Interviewer: What are the two sequences?

Designer: The target is a DUF4412 domain-containing protein from Enterobacteriaceae: MRIDTLEEETGMKFSSAIMALAPVAGNAAKDHSIELKCEKIKVTVFDKKGAIFIDSIPSKDGPSKMDHVKVEQTEMMGFPVIKTRFVAYPEMGGTYGLYNLYTYDDGQPAVLTSEWLNADDQPMRPVKSYECSKPVEKMQTMPDIQSIGEMRGQ

The starting design is a 67-residue minibinder: MVRVLLIVDGVLRLDEEMSDKDALSFIASNLKGATNVSFDNENNIAYFISKDGTERTIIVLTEEQLQ

The predicted pose of the binder on its target:
């Protein structure tokens, strides 16, 4: 059992008092997000930050941040949709995943497609699709992690 | 309302009018676990191989296309 020093405990309590005098940091640190379950894939869109995270269901290694997020309003089969495109880089190799998420304004079930391409942008696998749950709006803290593309561009 | 056609292995299996909401749910359900997915958004067609291995085509005819 660790017995903390009085200064350490006092510092924590003083820090808590300072937090109570400031705006509620927990609410100020939370971001609007939209979560979808696409079979065993959890997709989290932080729409005001332009960030997308992918995780497994159940989570194993935590979320991964996606690269090259592009959002556009377009059509799918004659229906107006919001198309969110993003890229998944593997840790190894010169291939990448190209994902398209198709969502609607009123919370209808979404569709996710994935395609894998080589370094010459040629398809390596057939395009797969997933049915996604209705999007669920959620205020949560955005993970403070880098995408593989961000790490490589450093 | 839209008219939705489903073709399975070259045979028309469904031809129904649906609300936009029901059509989108029908499309999403059919695309669950599909491969070889291709959208022809000019003609409102989806081509794919279903999870069950059948080759499928979904065509959506909007009110503008029906008139």
């Amino acid at each position: 059992m660790r017995i903390d020093t009085l200064e350490e405990e006092t510092g924590m309590k003083f820090s808590s008092a300072i937090m109570a005098l400031a705006p509620v940091a927990g609410n100020a640190a939370k971001d609007h997000s939209i979560e979808l379950k696409c079979e065993k894939i959890k997709v989290t869109v932080f729409d005001k930050k332009g960030a997308i995270f992918i995780d497994s269901i159940p989570s194993k290694d935590g979320p991964s941040k996606m690269d090259h997020v592009k959002v556009e309003q377009t059509e799918m089969m004659g229906f107006p949709v919001i198309k969110t495109r993003f890229v998944a880089y593997p840790e190894m190799g010169g291939t990448y995943g190209l994902y398209n998420l198709y969502t609607y304004d009123d919370g209808q079930p979404a569709v996710l497609t994935s395609e894998w391409l080589n370094a010459d942008d040629q398809p390596m696998r057939p395009v797969k699709s997933y049915e996604c749950s209705k999007p669920v709006e959620k205020m949560q803290t955005m993970p403070d992690i880098q995408s593989i593309g961000e790490m490589r561009g450093q | 309302m839209v008219r939705v056609l489903l073709i399975v292995d070259g045979v028309l299996r469904l031809d129904e009018e649906m609300s936009d909401k029901d059509a989108l749910s029908f499309i999403a359900s059919n695309l669950k676990g599909a491969t070889n997915v291709s959208f022809d958004n000019e003609n409102n067609i989806a081509y794919f191989i279903s999870k069950d291995g059948t080759e499928r085509t979904i065509i959506v005819l909007t009110e503008e296309q029906l008139q």

Interviewer: Where do they meet?

Designer: The binder's first helix and nearby strands and loops cover a hydrophobic target patch including M76, M77, F79, Y104 and V111. Alongside, binder G33, A34, N36 and V37 pair backbone to backbone with target S129 and V127. All structures and mutation effects here are inferred from computed predictions, not measured.

Interviewer: What does the opening round, N41S/V60G, do?

Designer: Computed binding goes down sharply, leaving no reliable pose. Binder loop residue N41 lies against target M76 and hydrogen-bonds to the M77 backbone, while strand residue V60 touches target F79. Shortening both side chains may strip that support, though their effects cannot be separated.

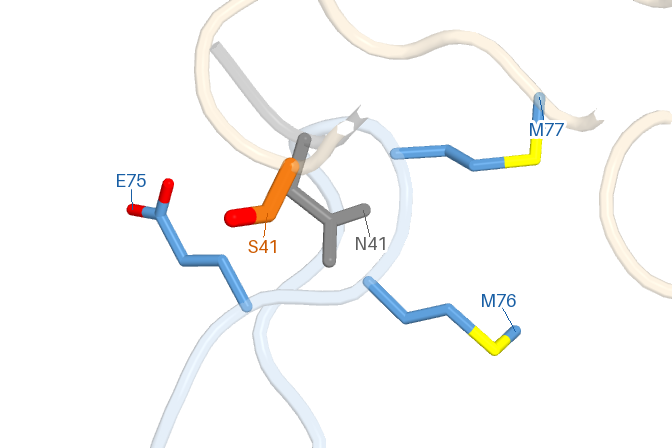
N41S beside target E75, M76 and M77, with the old side chain gray, the new one orange and target residues blue. These views use one predicted model apiece and draw its polar contacts as dashes; the text goes by what most predictions agree on, which may be fewer bonds.

Interviewer: And L24Y/I27W, in the helix?

Designer: It is predicted to bind more tightly and becomes the working design. Y24 keeps leucine's contacts with target F79 and Y104, adds Q108 and P109, and hydrogen-bonds to the P109 backbone. Where isoleucine meets only target M77, W27 also reaches M76 and V111. The larger rings plausibly fill the patch better. Elsewhere, binder K51 gains a salt bridge to target E131, while binder V2 and D20 loosen from target F79.

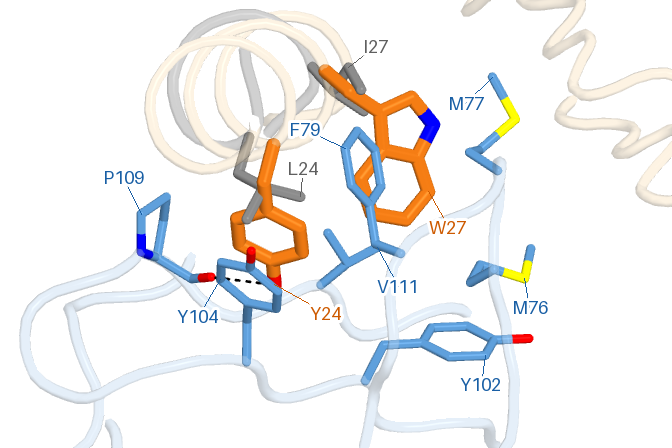
L24Y/I27W among target M76, M77, F79, Y104, P109 and V111.

Interviewer: How does D20F/Y24N compare with that?

Designer: It is a far poorer predicted binder, with no dependable placement. Binder D20 only grazes target F79 and Y104, whereas Y24 is well engaged. Asparagine probably cannot replace that ring's packing, though the bulky F20 could also interfere.

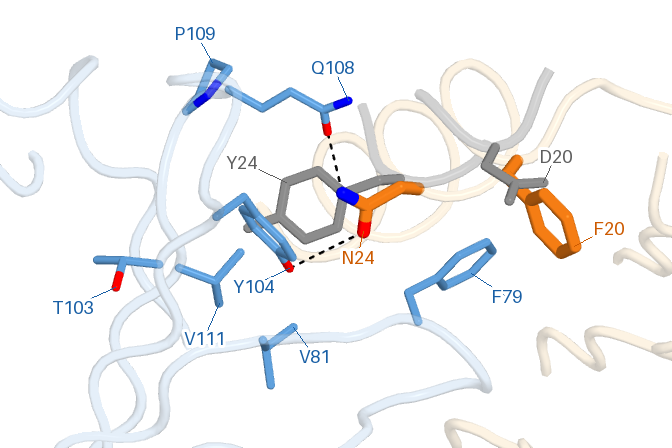
D20F/Y24N near target F79, Y104, Q108 and P109.

Interviewer: What about L31I/N44M?

Designer: The calculation disfavors it. In the helix, I31 retains leucine's contact with target V111 and the backbone hydrogen bond to S129. Strand residue M44 touches target M77 and G78 but lacks asparagine's hydrogen bond to the G78 backbone. That loss is a possible cause, as is isoleucine's different shape.

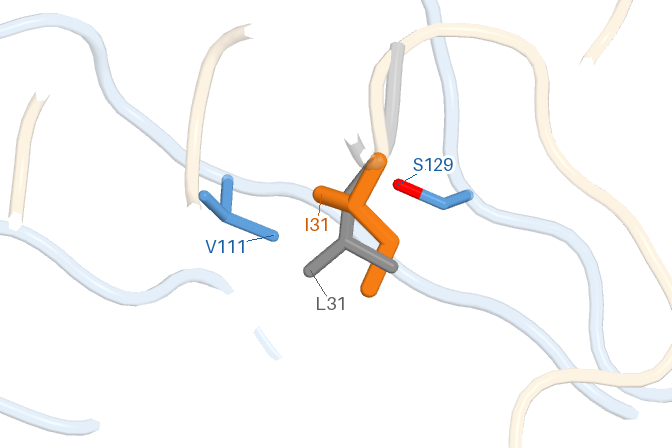
L31I beside target V111 and S129.

Interviewer: And A34L/N44R?

Designer: Predicted binding is much weaker, and the pose becomes uncertain. Binder A34 pairs with target S129 through its backbone, where leucine might crowd the pairing. Arginine may also be unable to reproduce N44's short hydrogen bond to target G78.

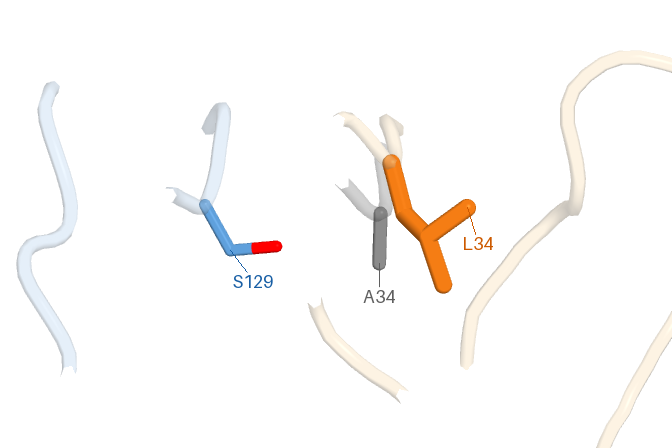
A34L next to target S129.

Interviewer: What happens with K51L/I58A?

Designer: Computed binding drops steeply. Leucine in the binder's loop cannot form K51's salt bridge to target E131 and makes no lasting contact. Strand position 58 only brushes target M77 either way, but alanine might leave a cavity within the binder. Binder Y24 and A28 also lose their packing against target P109, so the effect may be indirect.

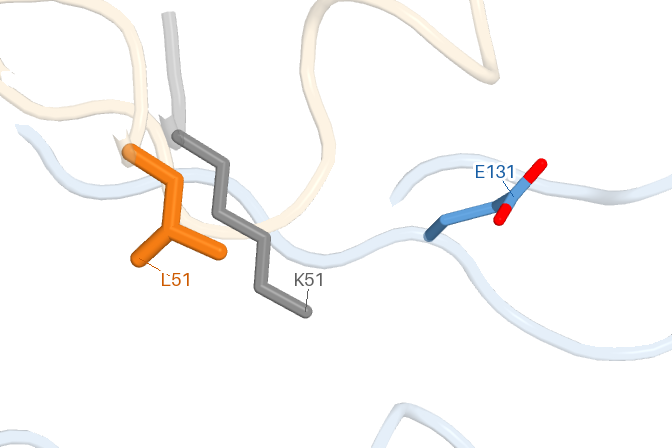
K51L near target E131.

Interviewer: How about L31K/K32L?

Designer: It is strongly disfavored by the calculation, which settles on no clear pose. The swap puts a charge where binder L31 meets hydrophobic target V111, and a hydrocarbon where loop residue K32 meets acidic target E131. Both look like chemical mismatches.

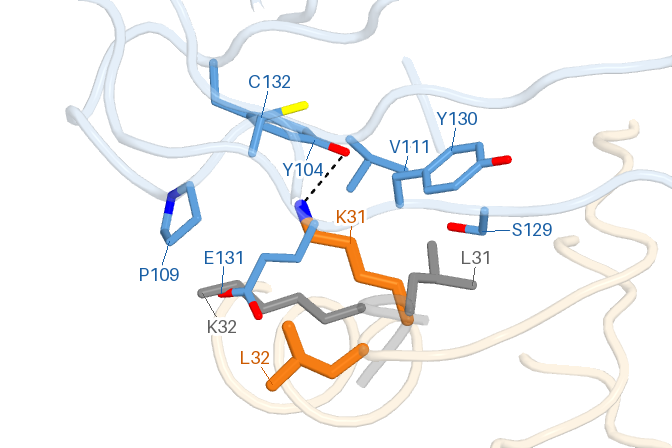
L31K/K32L near target V111, S129 and E131.

Interviewer: And L31K/K51R?

Designer: This is also predicted to bind much more weakly, without a trustworthy pose. Arginine preserves the charge that binder K51 offers target E131. Suspicion therefore falls on the shared mutation, lysine facing target V111, although it is never tested alone.

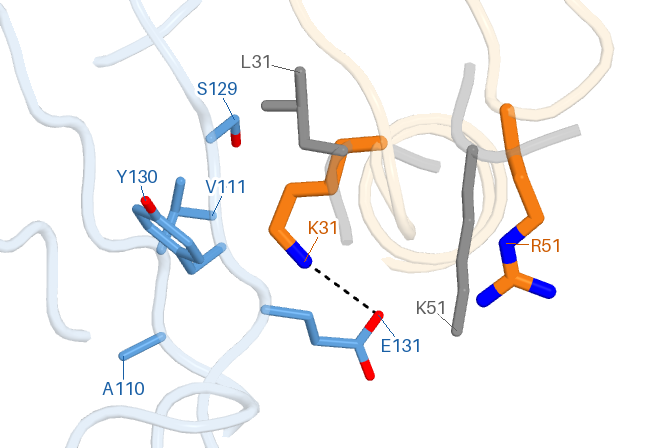
L31K/K51R near target V111, S129 and E131.

Interviewer: What does D20K/Y24L give?

Designer: A poorer predicted binder. K20 gains packing against target F79 and a salt bridge to D106. L24 still touches target F79, Y104 and Q108 but loses tyrosine's packing and hydrogen bond at P109. Binder N41 also loses its bond to target M77. The new charge pair apparently does not compensate.

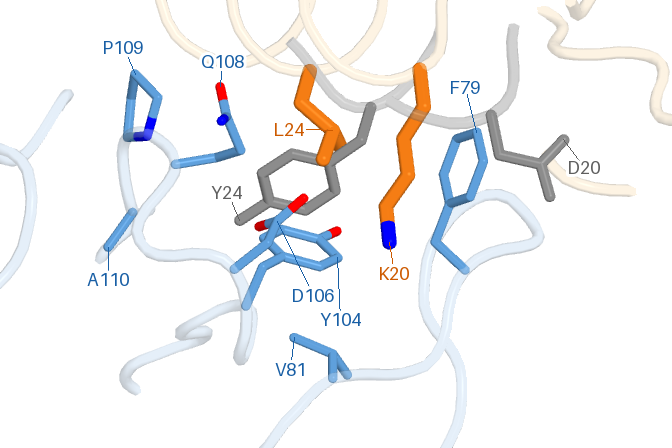
D20K/Y24L near target F79, Y104, D106 and P109.

Interviewer: And Y24L/F26Y?

Designer: Here computed binding falls a long way. L24 again gives up target P109, and the binder's N41 hydrogen bond and K51 salt bridge disappear. Helix position 26 has no sustained target contact with either ring, so the contacts do not clearly explain the size of the drop.

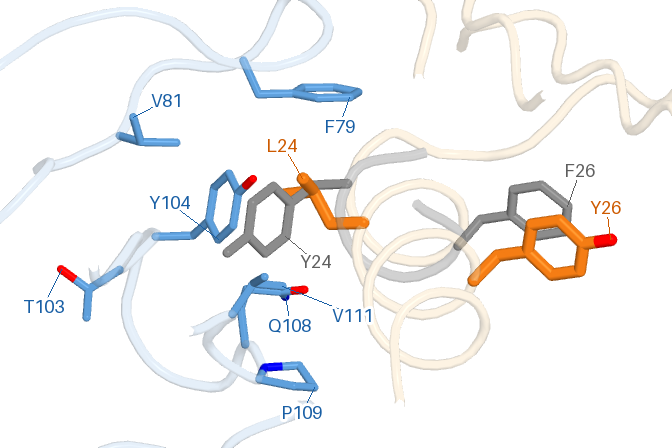
Y24L/F26Y near target F79, Y104, Q108 and P109.

Interviewer: What about the loop mutations K32H/N41W?

Designer: The calculation disfavors them heavily. H32 stays against target E131 and adds a hydrogen bond to its backbone. W41 keeps target M76 and reaches Y102, but loses asparagine's bond to the M77 backbone. The K51 salt bridge goes too. Added bulk seems a poor trade for those polar contacts.

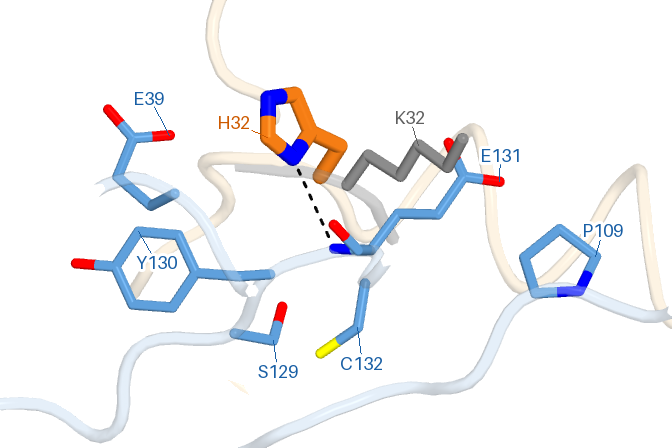
K32H near target E39, S129 and E131.

Interviewer: How does A23Q/N36Q fare?

Designer: Predicted binding is far weaker, with no well-defined complex. Helix residue A23 sits against target F79, where glutamine may be too long and polar. Loop residue N36 rests on target P126 and pairs with the V127 backbone, an arrangement a longer side chain could disturb.

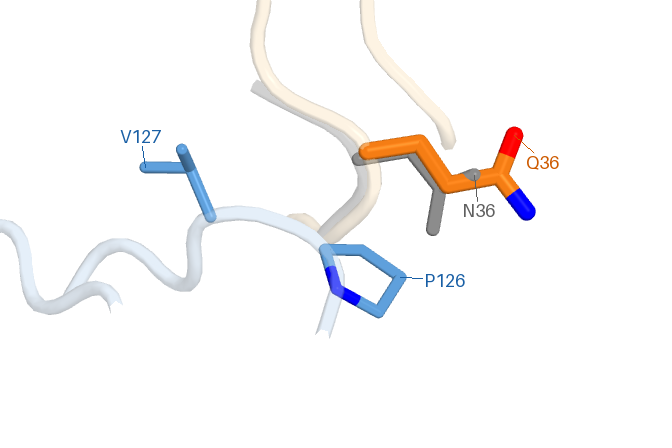
N36Q beside target P126 and V127.

Interviewer: And Y24H/N36L?

Designer: That makes a much poorer predicted binder, again without a reliable pose. Histidine is smaller and more polar than tyrosine and may not span target F79 to P109. Leucine removes the binder's amide beside target P126, which might help shape the loop.

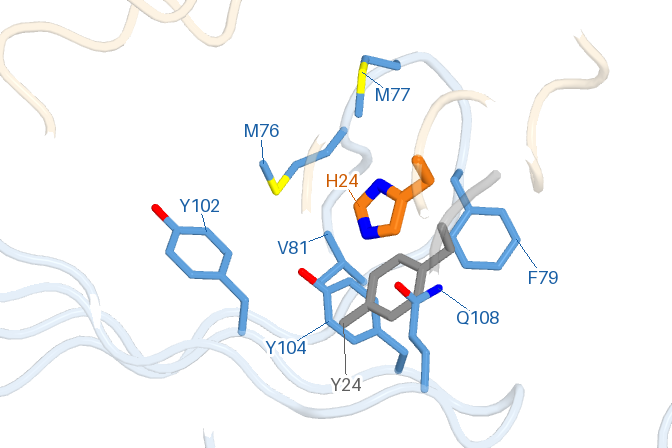
Y24H among target F79, Y102, Y104 and Q108.

Interviewer: What comes of N36F/F39V?

Designer: Computed binding goes down greatly, and the placement is unresolved. Binder strand residue F39 lies against target M76 and T113, which valine may be too short to cover. Phenylalanine at 36 could also upset the pairing with target V127.

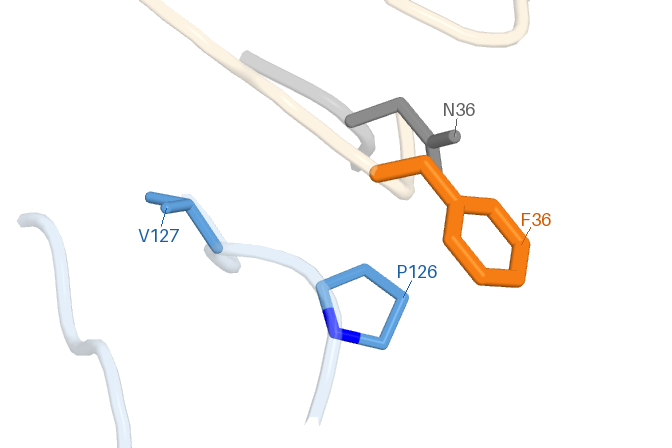
N36F beside target P126 and V127.

Interviewer: And W27E/A34D?

Designer: It is predicted to bind far more weakly and has no convincing pose. Glutamate replaces the binder ring touching target M76, M77 and V111, while aspartate enters the segment paired with target S129. Burying either charge would probably be costly.

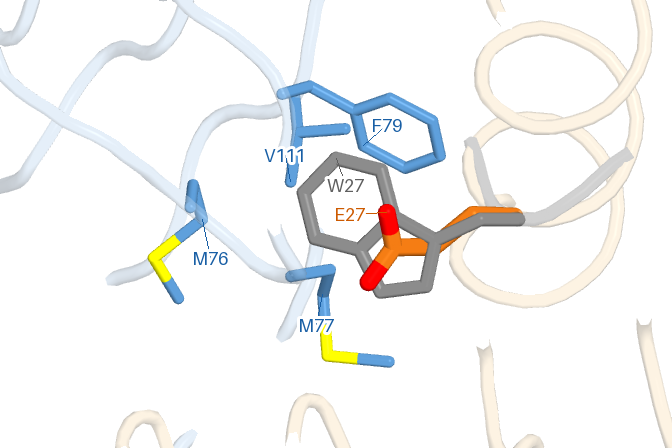
W27E, laid onto the earlier design's pose, near target M76, M77, F79 and V111.

Interviewer: What about Y24W/K51R?

Designer: The calculation favors it, and it becomes the working design. W24 keeps target F79, Y104, Q108 and the hydrogen bond to the P109 backbone, and adds M76, V81 and Y102. Neighboring binder S25 now packs against target P109. R51 has no persistent target contact, so the E131 salt bridge appears dispensable. Tryptophan's broader coverage is the likelier source of the gain, though the mutations are not separated.

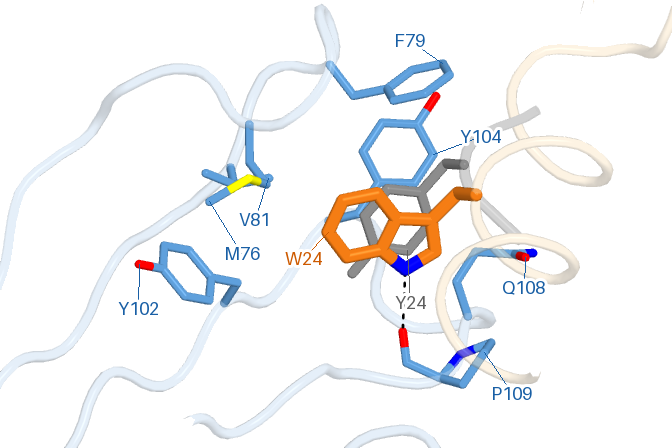
Y24W among target M76, F79, V81, Y102, Y104, Q108 and P109.

Interviewer: Which design is best overall?

Designer: That one, carrying L24W/I27W/K51R relative to the start. It is a far better predicted binder than the starting design, with a confidently modelled interface: MVRVLLIVDGVLRLDEEMSDKDAWSFWASNLKGATNVSFDNENNIAYFISRDGTERTIIVLTEEQLQ

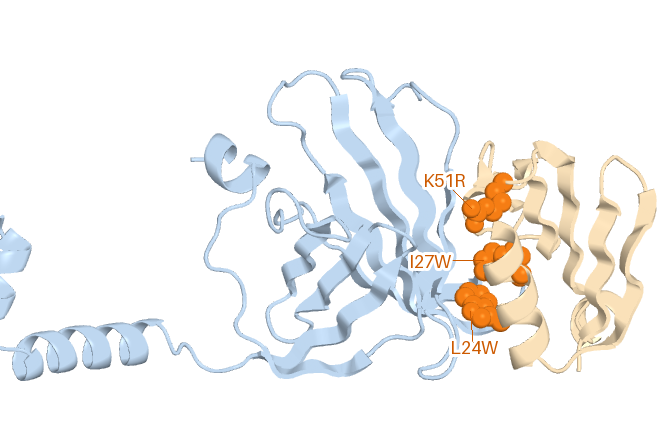
The final complex, with the target pale blue, the binder pale orange and side chains that differ from the start as orange spheres.

Interviewer: So what does this target want from a binder?

Designer: The predictions favor large aromatics at binder positions 24 and 27, covering the target's patch around M76, M77, F79, Y104 and V111. At 24, tryptophan or tyrosine can also hydrogen-bond to the target's P109 backbone. Around them, the favored designs keep hydrophobic L31, F39 and V60, small A23 and A34, and N36 in the segment pairing with target V127 and S129. They also keep N41 and N44, which bond to the target backbone at M77 and G78.

The calculations argue against smaller side chains at 24, charges at 27 or 31, and bulk at 34 or 36, and peripheral salt bridges seem secondary. Since every round changes two residues, these preferences for single positions remain inferences.